# Fitting a minibinder to a helical face of a rubrerythrin domain

The surface this binder covers is a helical patch with leucine, isoleucine and methionine in the middle and charged side chains around the rim. It belongs to a rubrerythrin diiron-binding domain-containing protein from Thermococcaceae, and the 74-residue minibinder meets it mainly through helices 3 and 4.

Target sequence: MEVTEKEIFEIAVNSEIRAKEAYEKLASMTKSDIIRDELLFLAKEEDKHREIIEKMAERFAAEGGESKKIEMEVMGEFKVIAEKMAEAIKKPDINLDEIYEIAMQAELVSEKLYKELAKYASNEKTKLLLEMLADMERNHYNILKKQYDYIMRYPELYKEELYDQLMKDINFNF

Starting binder: MSDEVFEKMVEELRQAARDNDLERAKEIARSYLEQGYTPTLEQLKELWKRIKGETLPTFLLEVMVILLEDDDDN

Predicted starting complex, target first:
Amino acid sequence: MEVTEKEIFEIAVNSEIRAKEAYEKLASMTKSDIIRDELLFLAKEEDKHREIIEKMAERFAAEGGESKKIEMEVMGEFKVIAEKMAEAIKKPDINLDEIYEIAMQAELVSEKLYKELAKYASNEKTKLLLEMLADMERNHYNILKKQYDYIMRYPELYKEELYDQLMKDINFNF
Amino acid sequence: MSDEVFEKMVEELRQAARDNDLERAKEIARSYLEQGYTPTLEQLKELWKRIKGETLPTFLLEVMVILLEDDDDN
Repeated sequence: MEVTEKEIFEIAVNSEIRAKEAYEKLASMTKSDIIRDELLFLAKEEDKHREIIEKMAERFAAEGGESKKIEMEVMGEFKVIAEKMAEAIKKPDINLDEIYEIAMQAELVSEKLYKELAKYASNEKTKLLLEMLADMERNHYNILKKQYDYIMRYPELYKEELYDQLMKDINFNF
Repeated sequence: MSDEVFEKMVEELRQAARDNDLERAKEIARSYLEQGYTPTLEQLKELWKRIKGETLPTFLLEVMVILLEDDDDN
């Protein structure tokens, strides 16, 4: 698949917007202050990613846009997960596990996207920023997976303060 | 910048991160740049590696953006 760098950045911006909306939706579904604060913080981080990507897009567009071959698999995965996320956010009765699974996959695909974009960055500072964004998406995945694993084991955790108490006990005993 | 200056900046940034004081961290970064202490790309990678596990990633990202954009407007 051949795309311009401008089109790649537009895809990345839309991904960050969807991720922010998903985290805000997840935050609205829990009674845990700890989980809610973490999800709202992730939403703010995604919005910061959007700002950075938009600045990089302005720089690349000003330098002219050559078409670049991007791996079709990464672009296909990104398109599928973006559509799933958009549909999930709109469903009033979406299952918590479904949103978490989509969000976790979206973070992994976003990590792959930023690594792919970094391969084609002509500016070393831009390349480093994209690699840092990839690291941050991996960190988001790890946070989501930790939350998801405990919620699935204890389904009432996000509706009660049990998660907060369990996290204290785990950190203290380990 | 020299290794000695870099280590001083890293420690000041680490302290701001422990205090959860993002505005102080940004001021530290800007101050070093205004004095002409520009980190090399390798120093920036090292800063990222050292601190990303000690604070929230967004805290460090905002500091790194300042250090990467420096005083060039274009």

All structures and binding outcomes here are computed, not measured. Each round mutates the best design so far and is compared with it, and only improvements carry forward.

## The central patch and its flanks

Round 1 evaluates p.Glu62Trp, which hurts predicted binding. Binder Glu62, on helix 4, forms a salt bridge with target Lys48 that tryptophan cannot make. That loss may be the cause, but the variant has no reliable pose to inspect.

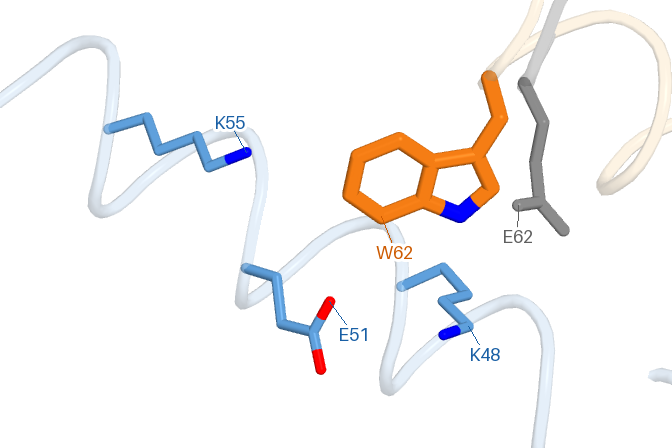
Position 62 with p.Glu62Trp, the old side chain gray, the new one orange, and target Lys48, Glu51 and Lys55 blue. The close-ups each come from a single predicted structure, whose polar contacts are dashed; only those that persist from model to model count as bonds in the text.

Introduce p.Trp48Met and p.Leu56Tyr in round 2 and you get a decline in predicted binding. On helix 3, binder Trp48 covers target Met132 and Met136 and hydrogen-bonds to Asp135, while the binder's loop residue Leu56 touches target Phe41. The new arrangement is uncertain, though methionine lacks both the broad ring and its hydrogen-bond donor.

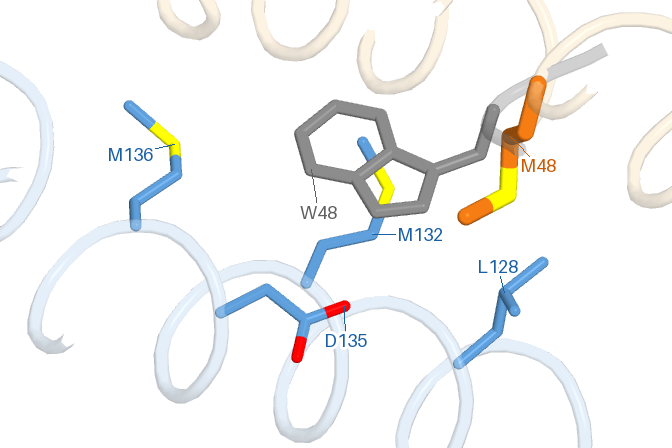
The p.Trp48Met mutation beside target Leu128, Met132, Asp135 and Met136.

In round 3, the model says p.Trp48Phe, p.Met64Phe and p.Val65Ile greatly weaken the interface. Binder Met64 and Val65 normally rest on target Met132 and Ile52, respectively. Bulkier replacements might crowd that area, and Phe48 cannot donate a hydrogen bond, but no trustworthy complex emerges to check either idea.

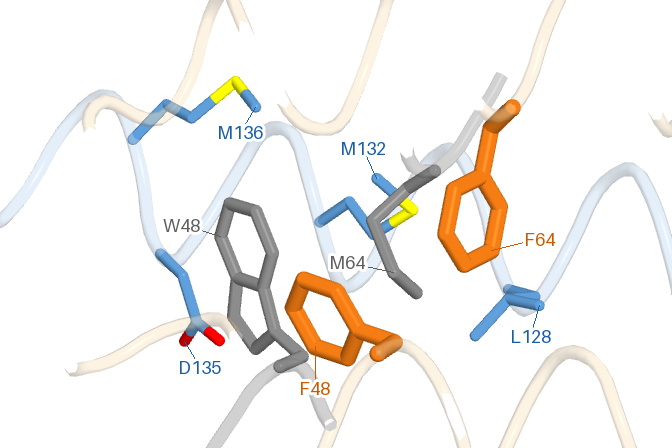
Mutations p.Trp48Phe and p.Met64Phe with target Leu128, Met132, Asp135 and Met136.

Round 4 tests p.Trp48Arg with p.Leu56Ile, which lowers predicted binding. Arginine could in principle pair with target Asp135, but it also brings charge toward the methionines that tryptophan covers. The binder's placement is unclear, and neither mutation can be blamed alone.

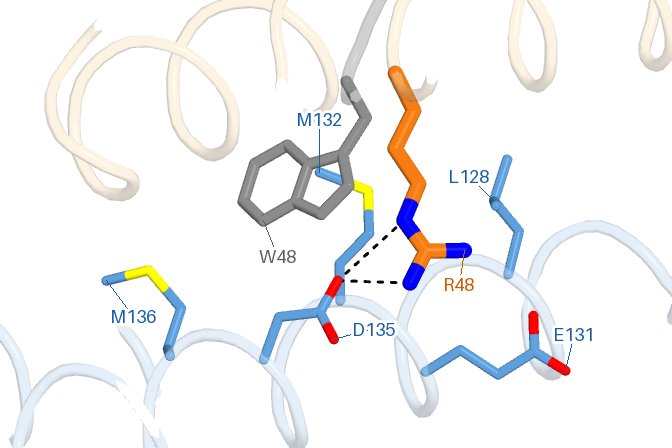
The p.Trp48Arg mutation among target Leu128, Glu131, Met132, Asp135 and Met136.

Combine p.Leu41Tyr, p.Glu62Trp and p.Leu68Asp in round 5 and predicted binding falls sharply, with no dependable pose. Originally, binder Leu41 lies against target Glu124 and Leu128, and binder Leu68 against target Lys125 and Leu129. Trp62 is already unfavorable alone, and burying a charge at position 68 plausibly adds to the cost.

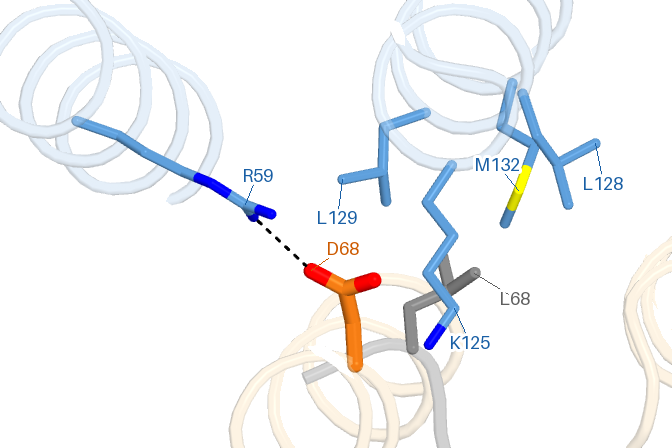
The p.Leu68Asp mutation with target Arg59, Lys125, Leu128, Leu129 and Met132.

## Helix 3 and the acidic rim

For round 6, the model says p.Lys45Arg strengthens the interface, so it is kept. Both side chains lie on target Leu128, but arginine adds a salt bridge to target Glu131. Its longer reach and broad charged tip probably make that pairing easier.

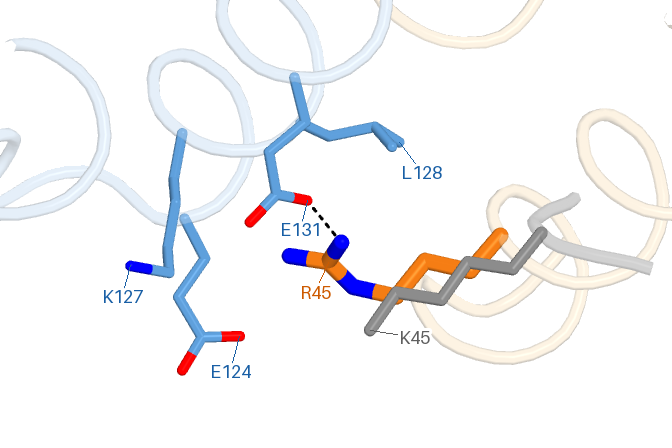
The p.Lys45Arg mutation facing target Glu124, Lys127, Leu128 and Glu131.

Round 7 evaluates p.Leu41Ile, which helps predicted binding and joins Arg45. The side chain still touches target Glu124 but trades target Leu128 for Lys125. Branching closer to the backbone may suit this edge better.

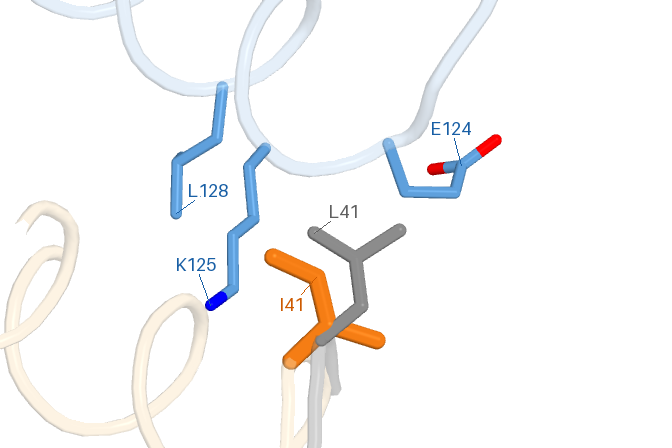
The p.Leu41Ile mutation near target Glu124, Lys125 and Leu128.

## The loops and periphery

Put in p.Asp71Met for round 8 and you get no real shift in predicted binding, so Asp71 stays. In the binder's tail, a salt bridge to target Lys125 gives way to packing against the same lysine, apparently an even trade.

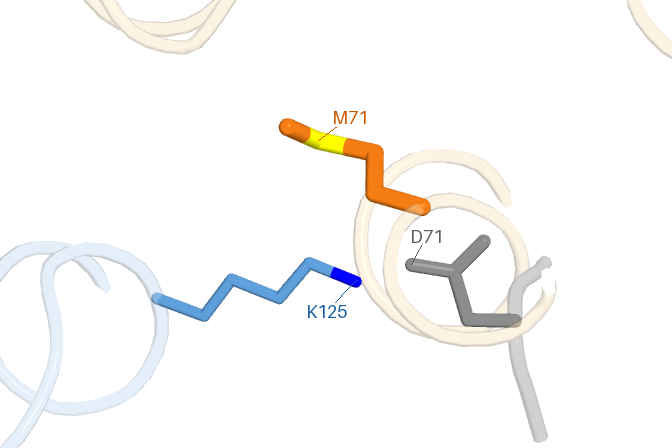
The p.Asp71Met mutation by target Lys125, with the old binder laid onto the new pose.

In round 9, the model says p.Leu56Lys leaves the interface about as strong, and it is not kept. By now binder Leu56 has no lasting target contact, and lysine finds none either. A salt bridge between binder Glu62 and target Lys48 reappears without evident benefit.

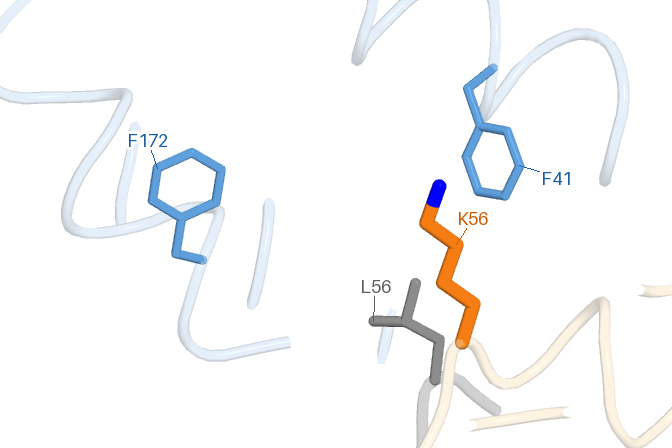
The p.Leu56Lys mutation with target Phe41 and Phe172.

Round 10 tests p.Arg18Tyr, which neither helps nor hurts predicted binding and is set aside. Neither side chain consistently reaches the target from helix 1. Elsewhere, binder Leu68 slips off target Leu129 at little apparent cost.

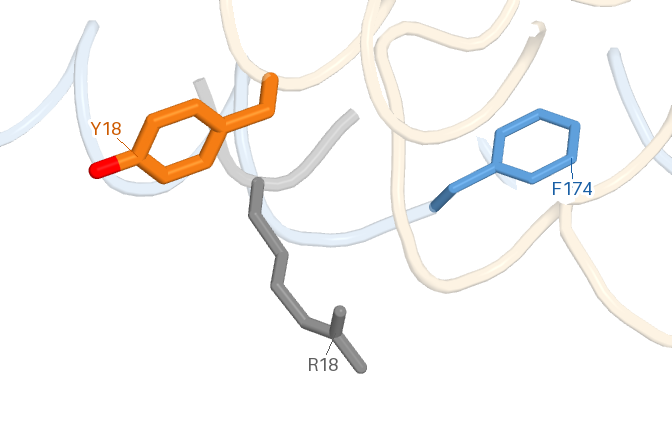
The p.Arg18Tyr mutation with target Phe174.

## The ends of helix 4 and their neighbors

Introduce p.Thr58Leu and p.Asp70Pro in round 11 and predicted binding improves, so both carry forward. Binder Thr58 touches target Phe41 and hydrogen-bonds to Glu45, whereas leucine lies on target Lys48 and Met136, plausibly extending the hydrophobic patch. Binder Asp70 only grazes target Lys125, while Pro70 makes a backbone hydrogen bond to it.

Binder Val65 and Leu68 also move from target Ile52 and Leu129 onto Met56, and binder Asp72 replaces Asp71 as the salt-bridge partner of target Lys125. The credit cannot be divided between the mutations.

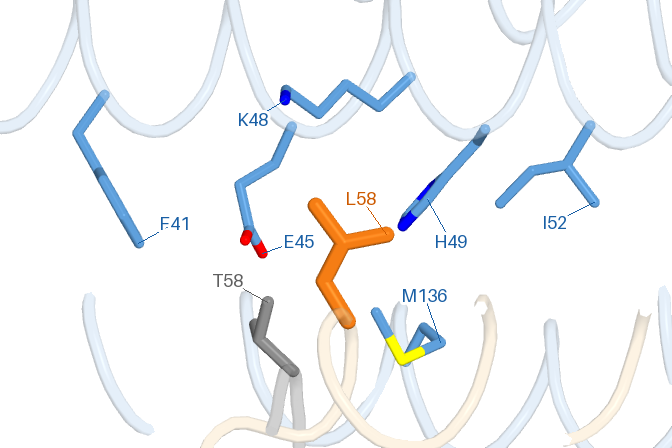
The p.Thr58Leu mutation amid target Phe41, Glu45, Lys48, His49, Ile52 and Met136.

The model says round 12's p.Leu58Met leaves interface strength essentially unchanged, so Leu58 remains. Methionine keeps leucine's contacts and adds target Glu45, while binder Val65 returns from target Met56 to Ile52. Either nonpolar side chain seems adequate.

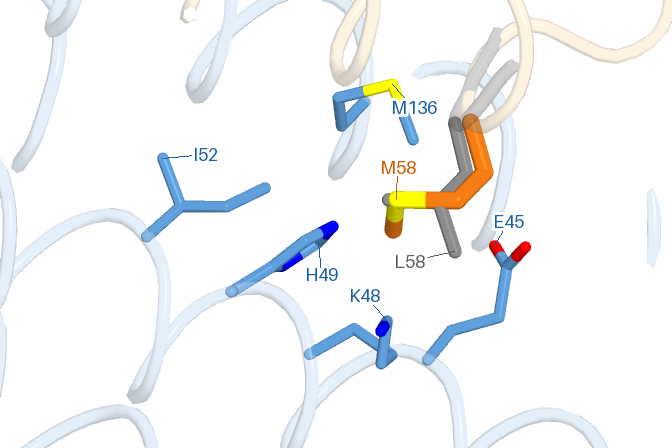
The p.Leu58Met mutation with target Glu45, Lys48, His49, Ile52 and Met136.

Round 13 evaluates p.Leu58His with p.Met64Ala, which badly hurts predicted binding and leaves the pose unresolved. Histidine is more polar than the leucine covering target Met136, and alanine is probably too short to reach target Met132. Either change could undermine the central packing.

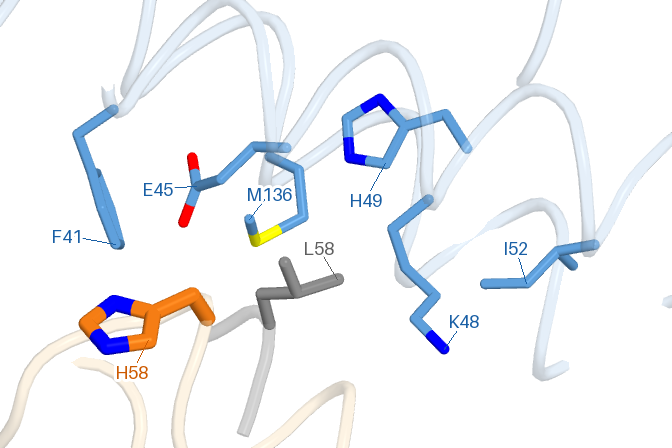
The p.Leu58His mutation near target Phe41, Glu45, Lys48, His49, Ile52 and Met136.

Make p.Arg45Met and p.Asp72His in round 14 and you get weaker predicted binding. Binder Met45 still covers target Leu128, now joined by binder Leu44, but loses the salt bridges arginine makes here to target Glu124 and Glu131. Target Lys125 loses both its salt bridge to binder Asp72 and its hydrogen bond to the Pro70 backbone. Extra packing apparently cannot replace these polar links.

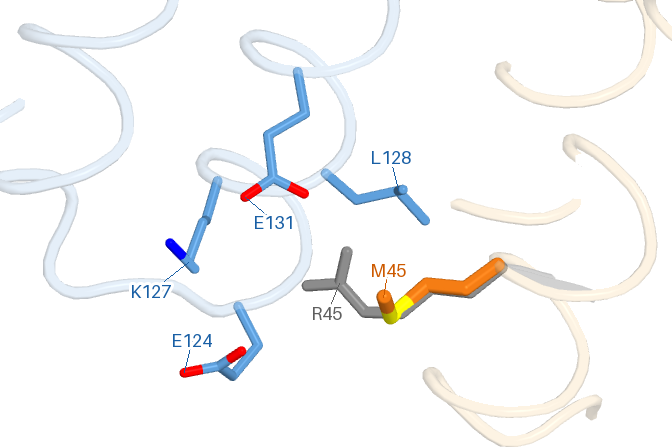
The p.Arg45Met mutation facing target Glu124, Lys127, Leu128 and Glu131.

In round 15, the model says p.Ile41Val, p.Leu56Asp and p.Pro70Ser strengthen the interface, and all three enter the best design so far. Binder Val41 keeps target Glu124 but releases Lys125, to which binder Ser70 preserves the backbone hydrogen bond. Binder Glu69 gains packing on target Met56. Yet binder Asp56, replacing a leucine with no regular partner, sits near the like charge of target Glu45. These contacts do not clearly explain the gain.

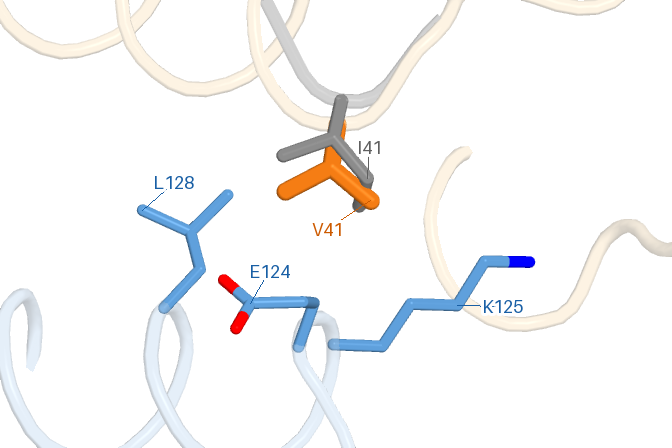
The p.Ile41Val mutation beside target Glu124, Lys125 and Leu128.

Round 16 tests p.Leu58Glu with p.Ser70Gly, which leaves predicted binding about level, so neither is kept. Binder Glu58 leaves target Lys48, stays on Met136 and hydrogen-bonds to His49, while binder Glu62 pairs with target Lys48. Repulsion between binder Glu58 and target Glu45 may offset those gains. Gly70 retains the backbone bond, which needs no side chain.

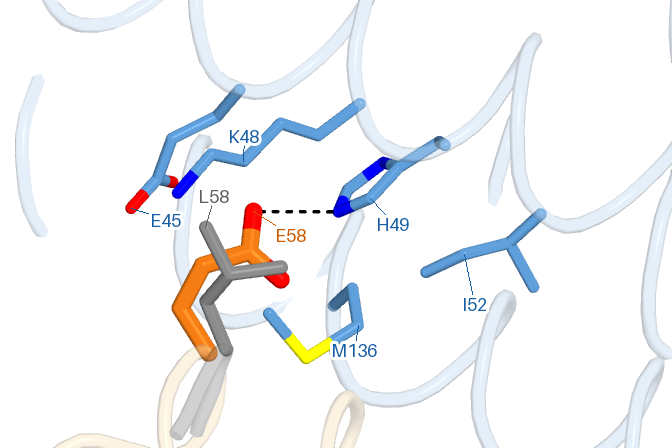
The p.Leu58Glu mutation among target Glu45, Lys48, His49, Ile52 and Met136.

## Across the two-helix face

Introduce p.Lys52Asn and p.Val65Phe in round 17 and you get a steep decline in predicted binding. Short, neutral Asn52 loses the binder's salt bridge to target Asp135. Binder Phe65 keeps target Ile52 and Lys55 but swaps Met56 for Leu129.

Binder Leu58 and Leu61 come off target Met136 and Met132, and binder Glu69 loses its salt bridge to target Lys55, although binder Asp56 and Leu68 gain packing. The ring may be wedging helix 4 aside, but its effect is not isolated.

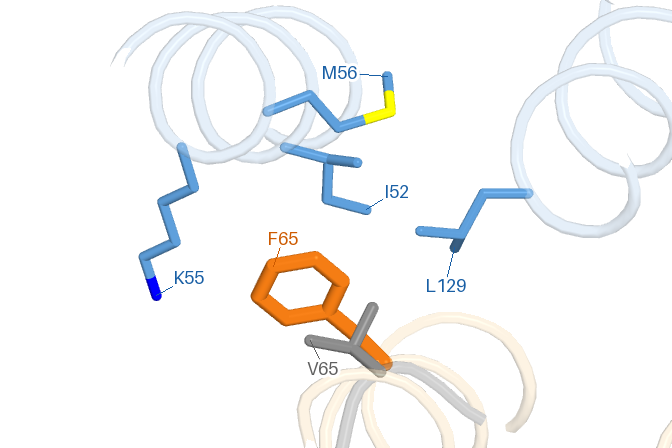
The p.Val65Phe mutation with target Ile52, Lys55, Met56 and Leu129.

For round 18, the model says p.Val41Lys, p.Leu44Trp and p.Leu68Glu severely weaken the interface, and it cannot place the binder reliably. Before the change, binder Val41 touches target Glu124, binder Leu44 just brushes target Leu128, and binder Leu68 lies on target Met56 and Lys125. Bulk at 44 and charge at 68 are plausible causes, though Lys41 may contribute.

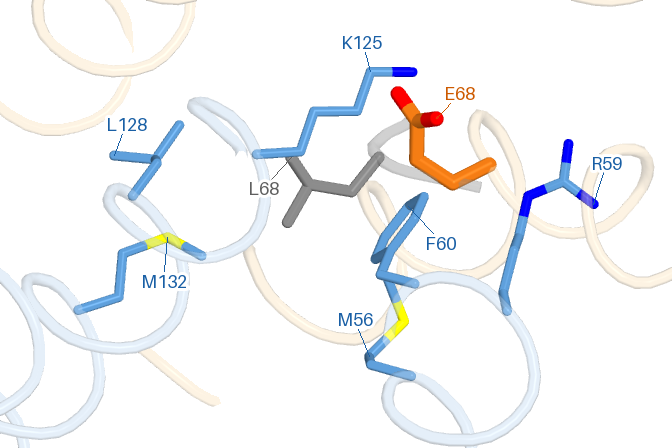
The p.Leu68Glu mutation with target Met56, Arg59, Phe60, Lys125, Leu128 and Met132, the variant laid onto the earlier design's pose.

## The whole interface

The round 15 design ranks best overall, with a confidently modelled interface and far better predicted binding than the start. It carries p.Leu41Val, p.Lys45Arg, p.Leu56Asp, p.Thr58Leu and p.Asp70Ser.

Final binder: MSDEVFEKMVEELRQAARDNDLERAKEIARSYLEQGYTPTVEQLRELWKRIKGETDPLFLLEVMVILLESDDDN

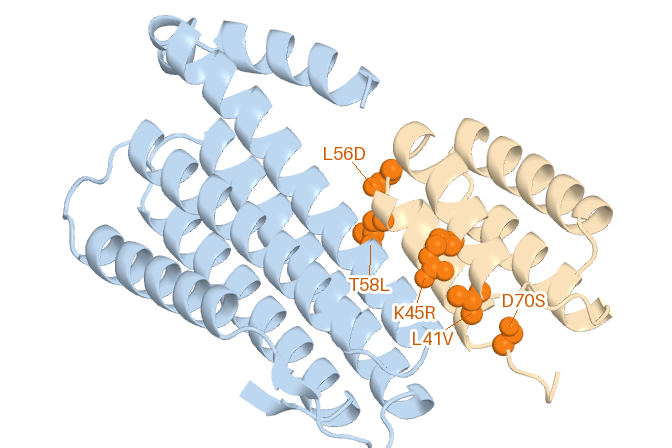
The whole final complex, target pale blue and binder pale orange, with side chains that differ from the start as orange spheres.

The predictions favor a nonpolar center, with binder Trp48, Pro57, Leu58, Leu61, Met64, Val65 and Leu68 covering target Ile52, Met56, Met132 and Met136. Position 58 also accepts methionine, and position 41 appears to suit isoleucine or valine. Around the rim they favor complementary charges: binder Arg45 with target Glu131, binder Lys52 with target Asp135, and binder Glu69 with target Lys55. Position 70 holds target Lys125 through its backbone, whether as proline, serine or glycine.

They disfavor tryptophan at binder position 62. With less certainty, because those mutations come in combinations, they also argue against replacing Trp48, resizing Met64, enlarging Val65, putting an acid at 68 or stripping salt bridges from positions 45 and 52.